Student: The target is a PadR family transcriptional regulator from Draconibacterium: MAKPISKSLMGATSMLMILSILKQKDSYGYEISKILFKESDGRIDWQAGSLYPILKKMEKQGLIKSDWLIEDNSRARRYYTILDKGLEKMDELREDWQLLCTILNKLLVNAGAEPITKE

The starting nanobody, numbered sequentially along its chain, is: QVQLVETGGGLVQAGGSLRLSCAASGSTSGIVAMGWFRQAPGKEREFVATIGLIGGTTYYADSVKGRFTISRDNGKNMVYLQMHSLKPEDTAIYYCAAARPLPGSPGEVEAYWGQGTQVTVSS

Modelled complex:
Amino acid sequence: MAKPISKSLMGATSMLMILSILKQKDSYGYEISKILFKESDGRIDWQAGSLYPILKKMEKQGLIKSDWLIEDNSRARRYYTILDKGLEKMDELREDWQLLCTILNKLLVNAGAEPITKE
Amino acid sequence: QVQLVETGGGLVQAGGSLRLSCAASGSTSGIVAMGWFRQAPGKEREFVATIGLIGGTTYYADSVKGRFTISRDNGKNMVYLQMHSLKPEDTAIYYCAAARPLPGSPGEVEAYWGQGTQVTVSS
Repeated sequence: MAKPISKSLMGATSMLMILSILKQKDSYGYEISKILFKESDGRIDWQAGSLYPILKKMEKQGLIKSDWLIEDNSRARRYYTILDKGLEKMDELREDWQLLCTILNKLLVNAGAEPITKE
Repeated sequence: QVQLVETGGGLVQAGGSLRLSCAASGSTSGIVAMGWFRQAPGKEREFVATIGLIGGTTYYADSVKGRFTISRDNGKNMVYLQMHSLKPEDTAIYYCAAARPLPGSPGEVEAYWGQGTQVTVSS
């Protein structure tokens, strides 16, 4: 039923999506994947092997930080928090994405194809 | 191989203060979080507070926010629970807990527990 979003587009947009979620609330990896699954109506279904390497890269770049917290019933989760550099990166990526969409719309129309957006 | 020993429990009047300590010993490398739970007679053990040992992030149960403070020493072997404005409903055995990530199992931990220390708050 739901067709997955292409792997290459997911790779290009993953950081922006993760930063957007963390701007709203500190979160742990499984929760991030569940939010994306729900918001995409099942079209984004990240596995642990895909998500955690991205989170590790983002932490190394100083965009986010993490810490471990013990929860009820002696379970612990690794929580991630967006940092100021992450907020700046989010704005940069949003602007880059908007520009890319403008360029692609022009090229698609010139090729006789439907544009990505009406506006 | 991780032993947790709680100290500082005792009897205190309502409105009073106590400071609990938890000392971790043995194979303590790799512990990433510590915390406090409590269990009153006839009730399930409940979460009180936790502290992340990497970044020092703290989180509290709603019932103790503003009254309890969890902290750690720089050596990561001691964790403290400073309790103020104690109420009779805070009466419980307080347990220290510690977590170490399981290798190769993201998000899973090995948990360790102390034997507990009694806190009794009289009215």

Tutor: All the structures and changes in binding we discuss are computed, not measured.

Student: What does Ala97Ile do in the nanobody's CDR3?

Tutor: Predicted binding is stronger. Alanine only grazes the target's Ile70, whereas isoleucine rests against both Ile70 and Ser74, and the binder's framework Phe37 now meets Ser74 too. The larger hydrophobic side chain probably fills spare room. This mutant becomes the running best.

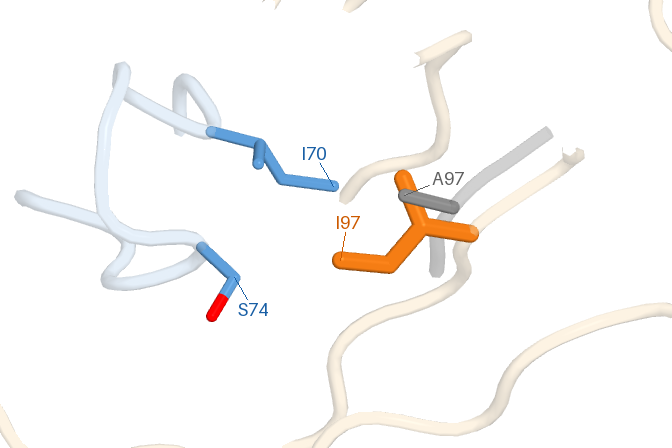
Ala97Ile beside target Ile70 and Ser74, with the old side chain gray, the new one orange and target residues blue. Throughout, dashed lines are the polar contacts of just the one model drawn; only those that persist from model to model count as bonds in the text.

Student: What about Gly52Ala/Ile97Pro?

Tutor: The modelled interface deteriorates sharply, leaving no reliable pose. Gly52 in CDR2 lies near target Asp67, Trp68 and Leu69, where even a methyl group may crowd the fit. Proline removes the isoleucine and its backbone NH, and could distort the strand. Either mutation may be responsible.

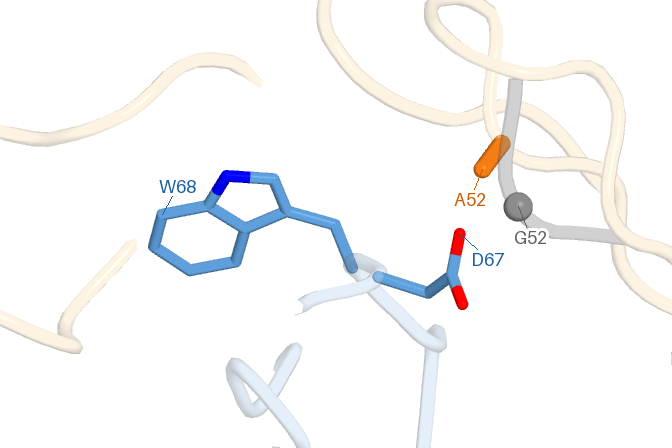
Gly52Ala near target Asp67 and Trp68.

Student: And Ile54Arg/Thr57Ser, both in CDR2?

Tutor: Predicted binding hardly changes, so the running best stands. Arg54 trades a backbone hydrogen bond to target Asp67 for a salt bridge with Glu59, but also approaches the target's positive Arg78, so gains and costs may cancel. Ser57 keeps threonine's hydrogen bonds to Asp67 while losing touch with Leu69.

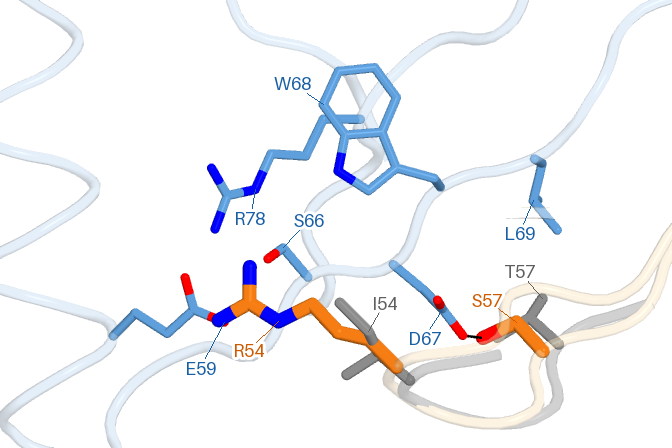
Ile54Arg and Thr57Ser among target residues including Glu59, Asp67, Leu69 and Arg78.

Student: How does Met34Leu/Thr50Val/Leu53Gln/Ala99Asn fare?

Tutor: It is predicted to bind far more weakly and has no dependable placement. Valine lacks the hydroxyl with which Thr50 bonds to the backbone of target Ile70, and asparagine puts a polar group where Ala99 meets that hydrophobic side chain. Both are plausible culprits, though Met34 and Leu53, which only brush the target, cannot be cleared.

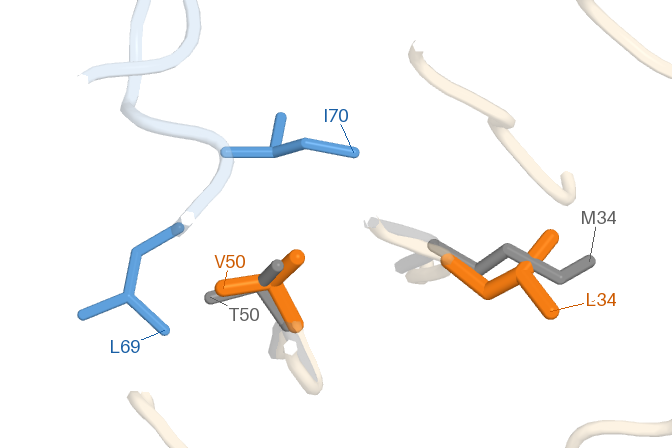
Thr50Val and Met34Leu near target Leu69 and Ile70, with the mutant superimposed on the earlier design's pose.

Student: What happens with Thr50Trp alone?

Tutor: Predicted binding is much weaker, and the docking becomes uncertain. Thr50 in CDR2 nestles against target Leu69 and Ile70 while bonding to the latter's backbone. Tryptophan has no hydroxyl and is probably too bulky, so I infer that this spot suits a small hydrogen-bonding residue.

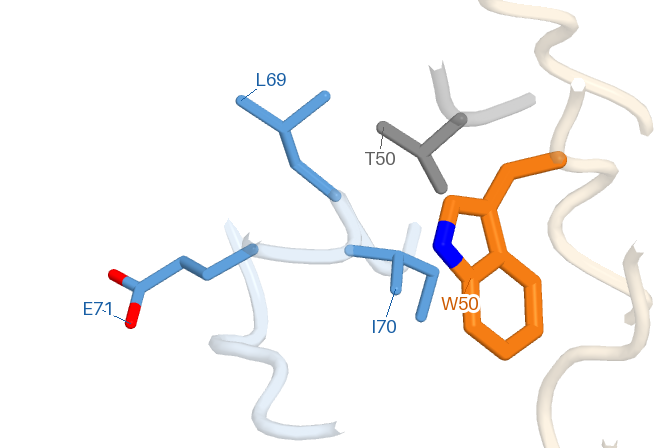
Thr50Trp beside target Leu69, Ile70 and Glu71.

Student: What of Gly52Asn/Ile54Phe/Gly55Ser/Gly107Asn?

Tutor: The modelled interface deteriorates badly, with no trustworthy arrangement left. In the running best, the backbones of Ile54 and Gly55 bond to target Asp67, Gly52 sits nearby, and Gly107 in CDR3 skims Trp68 and Ala76. Replacing glycines can crowd a surface or strain a turn, but the effects cannot be separated here.

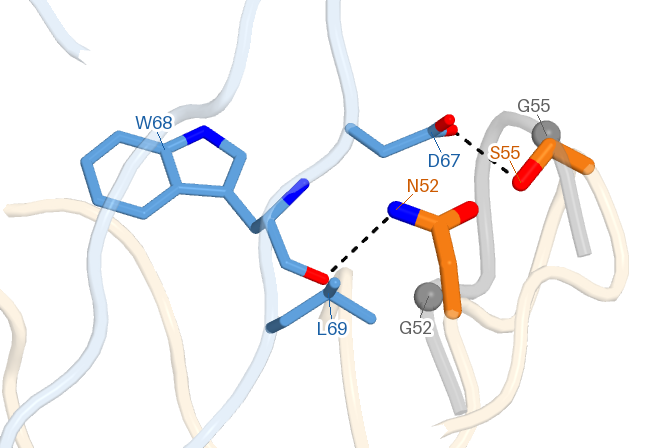
Gly52Asn and Gly55Ser near target Asp67, Trp68 and Leu69.

Student: What does Gly55Arg/Ala111Ile give?

Tutor: Stronger predicted binding, and a new running best. Arg55 keeps the backbone bond to target Asp67, lies along Lys65 and Asp67, and adds a hydrogen bond to the backbone of Ser66. Ile111 in CDR3 only grazes Ser74 and Ala76. Elsewhere, binder Ile54 gains contact with Trp68, while Thr57 leaves Leu69 and Val109 leaves Ala76. Arginine's reach is the likelier explanation, though it is not isolated.

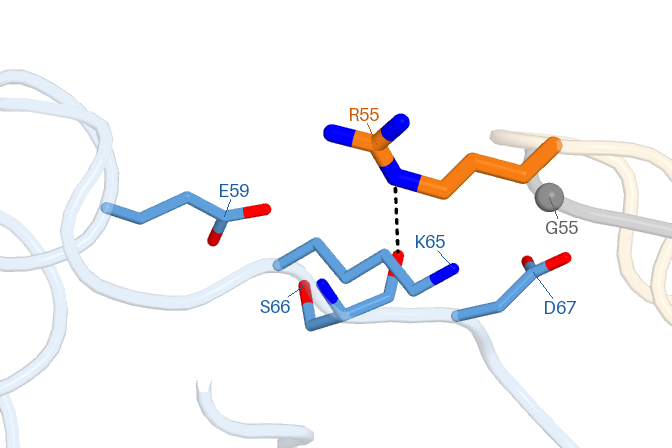
Gly55Arg with target Glu59, Lys65, Ser66 and Asp67.

Student: Next is Gly56Asp/Thr57Ser/Pro106Tyr/Gly107Asp.

Tutor: The modelled interface improves, and all four are carried forward. Asp56 and Ser57 preserve the existing bonds to target Asp67. In CDR3, Pro106 and Gly107 have no persistent contact at this stage, but Tyr106 settles against Ala48, Gly49 and Tyr52 on a target helix, and Asp107 also meets Tyr52. That added surface may explain the gain, although the credit belongs to the set.

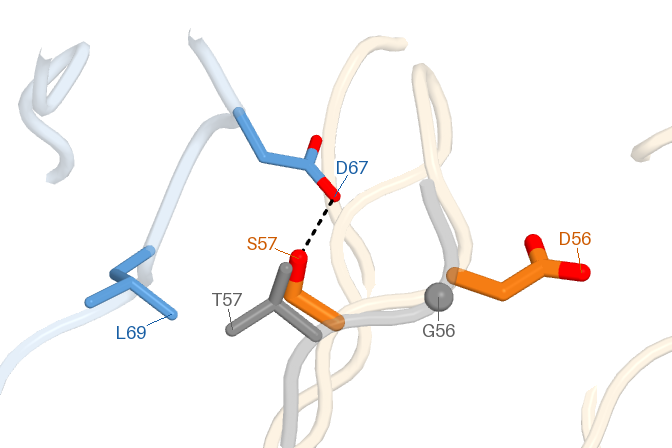
Gly56Asp and Thr57Ser beside target Asp67 and Leu69.

Student: And Ser57Thr/Ala99Lys/Tyr106Phe/Asp107Glu?

Tutor: Predicted binding is far weaker, with no convincing pose. Threonine at 57 has already been tolerated, and the mutations at 106 and 107, facing target Tyr52, are conservative. My main suspect is Lys99, which puts a long, charged side chain where alanine meets Ile70, but that is an inference.

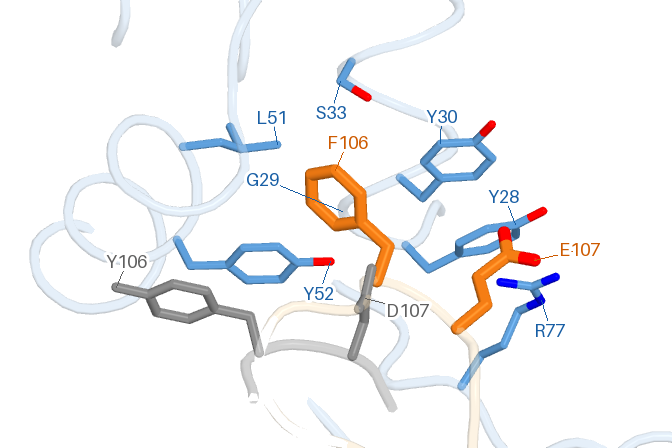
Tyr106Phe and Asp107Glu near target residues including Tyr30, Tyr52 and Arg77, with the mutant overlaid on the earlier design's pose.

Student: What about Leu53Ser/Glu108Asp?

Tutor: The modelled interface is about as good as before, and neither is kept. Binder residue 53 now bonds to target Asp67 through its backbone, which serine does as well as leucine. Neither acid at 108 holds a lasting contact. Binder Arg55 loses its packing against Asp67 at no evident cost.

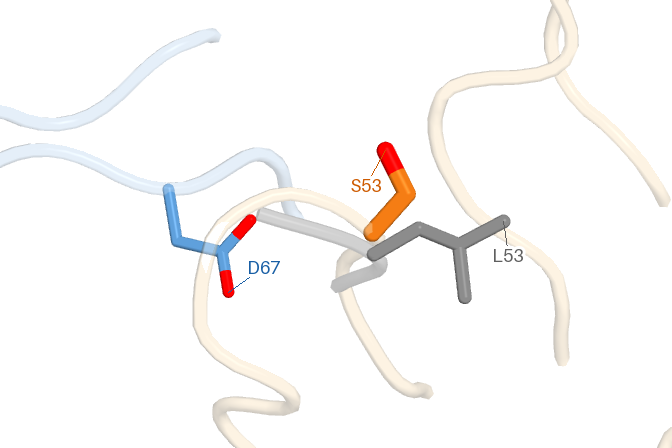
Leu53Ser next to target Asp67.

Student: What does Ala99Ile do by itself?

Tutor: It makes predicted binding much weaker. Isoleucine keeps the contact with target Ile70 and adds Ala76, while binder Ile111 gains contact with Ser74 and Ile97 loses it. Those contacts alone don't explain so large a drop. Crowding is plausible, and would also fit the mutants carrying Asn99 or Lys99.

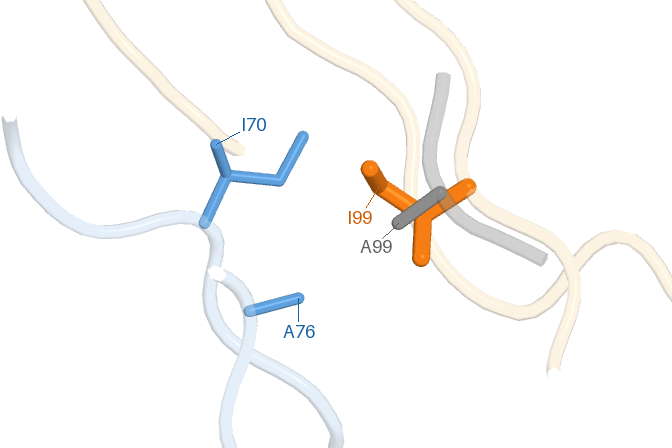
Ala99Ile beside target Ile70 and Ala76.

Student: How about Ala33Met/Tyr106Leu?

Tutor: The modelled interface deteriorates severely, and the binder finds no reliable position. Ala33 in CDR1 sits against target Trp68 and Ile70, where methionine may not fit. Leucine also removes the flat ring that covers Ala48, Gly49 and Tyr52. Either could contribute.

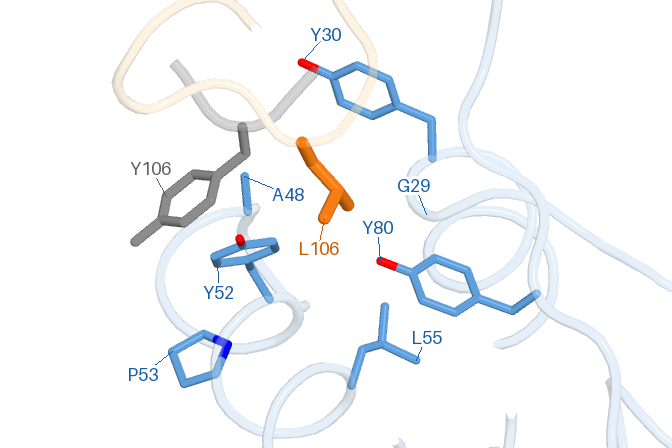
Tyr106Leu among target residues including Ala48, Tyr52 and Pro53.

Student: And Leu53Ser on its own?

Tutor: Predicted binding is essentially unchanged, so leucine stays. The backbone bond to target Asp67 survives, although binder Arg55 loses its bond to Ser66 and its packing against Asp67. Leucine's side chain seems to matter little, and those arginine contacts appear dispensable here.

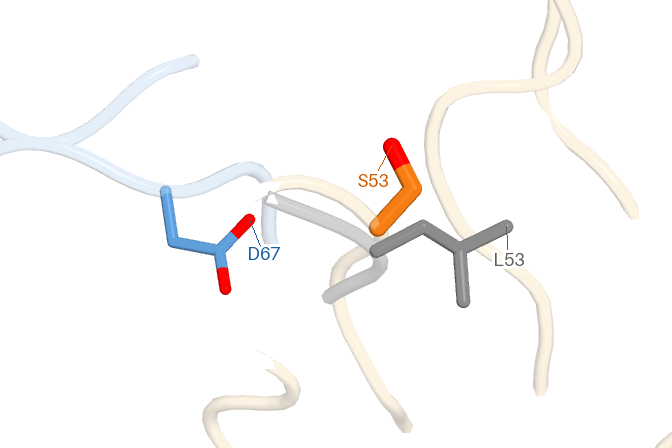
Leu53Ser with target Asp67.

Student: What comes of Asp56Glu?

Tutor: There is no appreciable shift in predicted binding, and Asp56 remains. Both acids bond to target Asp67 through their backbone, as glycine does, so a longer side chain probably has little to add.

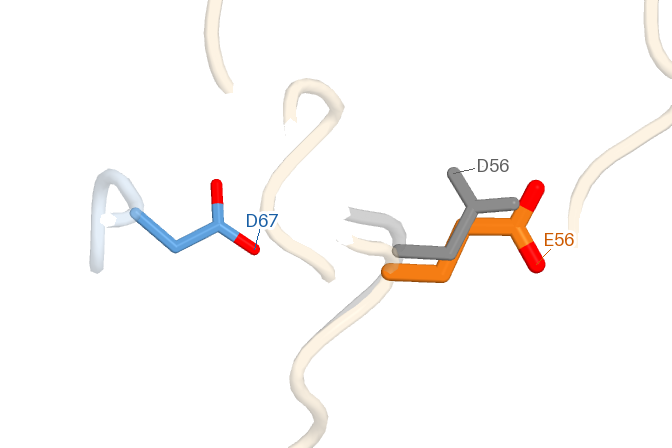
Asp56Glu near target Asp67.

Student: And Asp56His/Ser57Tyr?

Tutor: Predicted binding is weaker. Both keep their backbone bonds to target Asp67, but Tyr57, despite reaching Lys65, loses the side-chain bond that serine or threonine makes to Asp67. Binder Leu53 also loses its backbone bond, and Ile54 its packing, with that aspartate. A short hydroxyl side chain at 57 probably helps seat the loop, though histidine may share the blame.

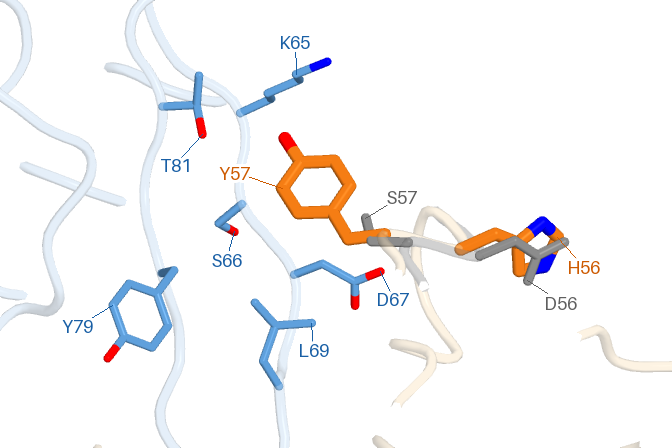
Asp56His and Ser57Tyr with target residues including Lys65, Asp67 and Leu69.

Student: What about Met34Phe/Ile54Phe?

Tutor: The modelled interface holds level, so the running best is retained. Residue 34 in CDR1 only skims target Ile70 either way. Phe54 keeps isoleucine's contacts with Asp67 and Trp68 and reaches Arg78, without clear benefit. Its tolerance here suggests that the glycine replacements were the trouble in the earlier mutant containing Phe54.

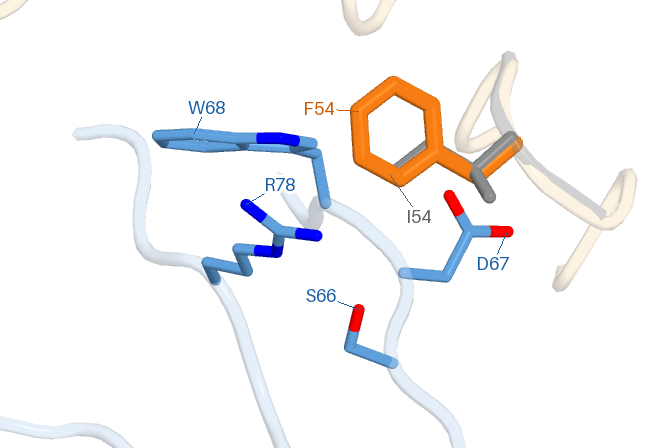
Ile54Phe beside target Ser66, Asp67, Trp68 and Arg78.

Student: How does Gly52Ser/Tyr106Thr turn out?

Tutor: The modelled interface deteriorates. Ser52 gains a hydrogen bond to target Asp67, but binder Leu53 loses its own, and Thr50 loses both its bond and its packing with Ile70. Thr106 still meets Tyr52 but no longer covers Ala48 and Gly49. A side chain at 52 may displace CDR2, consistent with the alanine and asparagine mutants, though the missing ring could matter too.

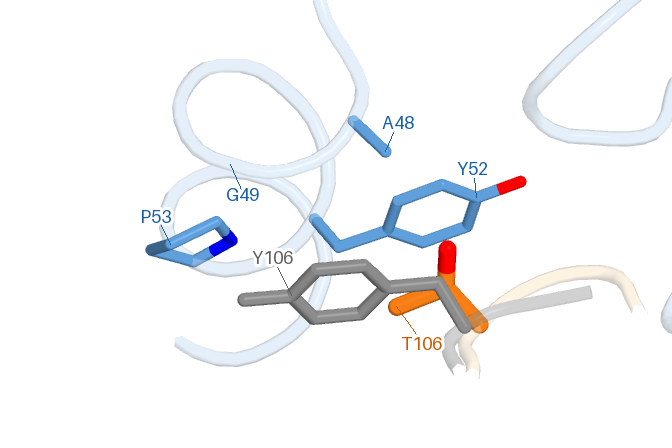
Tyr106Thr facing target Ala48, Gly49, Tyr52 and Pro53.

Student: What does Tyr59Asn/Pro101Leu do?

Tutor: Predicted binding is stronger, and both are kept. Asn59 in CDR2 only brushes target Leu69, which tyrosine lies against. Leu101 in CDR3 contacts Trp68, as proline does. Leucine may fit the indole ring better or relax the loop, but the contacts don't settle why the pair helps.

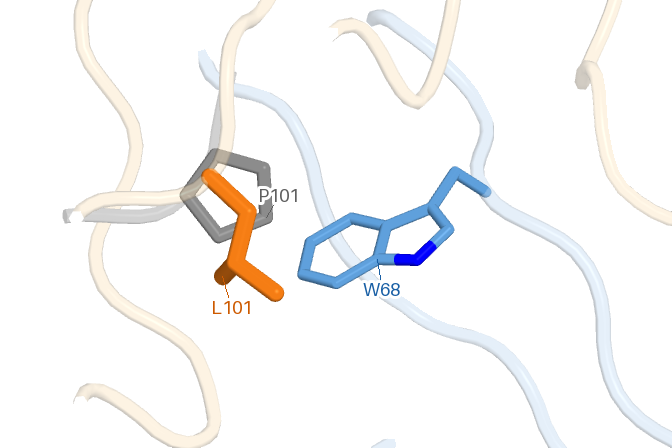
Pro101Leu against target Trp68.

Student: Which design is best overall?

Tutor: That last mutant, which carries Gly55Arg/Gly56Asp/Thr57Ser/Tyr59Asn/Ala97Ile/Pro101Leu/Pro106Tyr/Gly107Asp/Ala111Ile. Its predicted binding is far stronger than the starting design's, and its interface is modelled with confidence. Its sequence is: QVQLVETGGGLVQAGGSLRLSCAASGSTSGIVAMGWFRQAPGKEREFVATIGLIRDSTNYADSVKGRFTISRDNGKNMVYLQMHSLKPEDTAIYYCIAARLLPGSYDEVEIYWGQGTQVTVSS

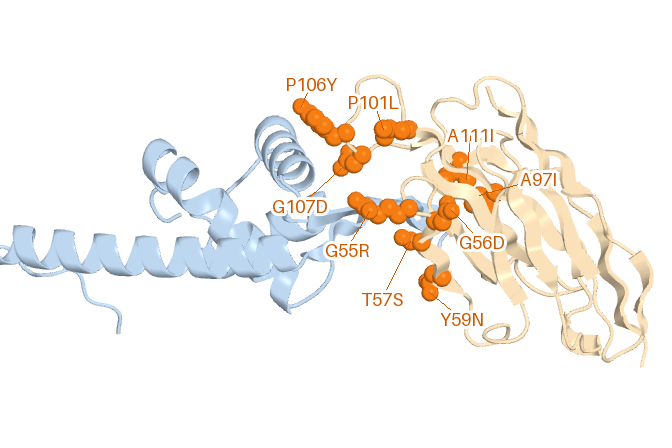
The whole final complex, with the target pale blue, the binder pale orange and side chains that differ from the start as orange spheres.

Student: So what does this target want from a binder?

Tutor: The predictions favor a close fit along the target's strand from Lys65 to Ile70. Its Asp67 takes backbone hydrogen bonds from binder residues 53 to 57, plus one from a short hydroxyl side chain at 57. Side chains at 53, 54 and 56 allow some variation, and arginine at 55 can reach Lys65.

The target's Trp68 and Ile70 call for hydrophobic partners of suitable size: binder Val32, Ala33, Leu101 and Val109 around the tryptophan, and Ile97 and Ala99 at the isoleucine, with Thr50 bonding to its backbone. Framework Phe37, Phe47 and Trp113 cover the target's Asp72 and Ser74. On the target helix, the favored design places Tyr106 over Ala48, Gly49 and Tyr52, with Asp107 hydrogen bonding to Tyr52.

The clearest things to avoid are bulk at binder positions 50 and 99. With less certainty, since those mutations come in combinations, the predictions also favor keeping Gly52 and Ala33, retaining the tyrosine at 106, and avoiding proline at 97 or a large ring at 57.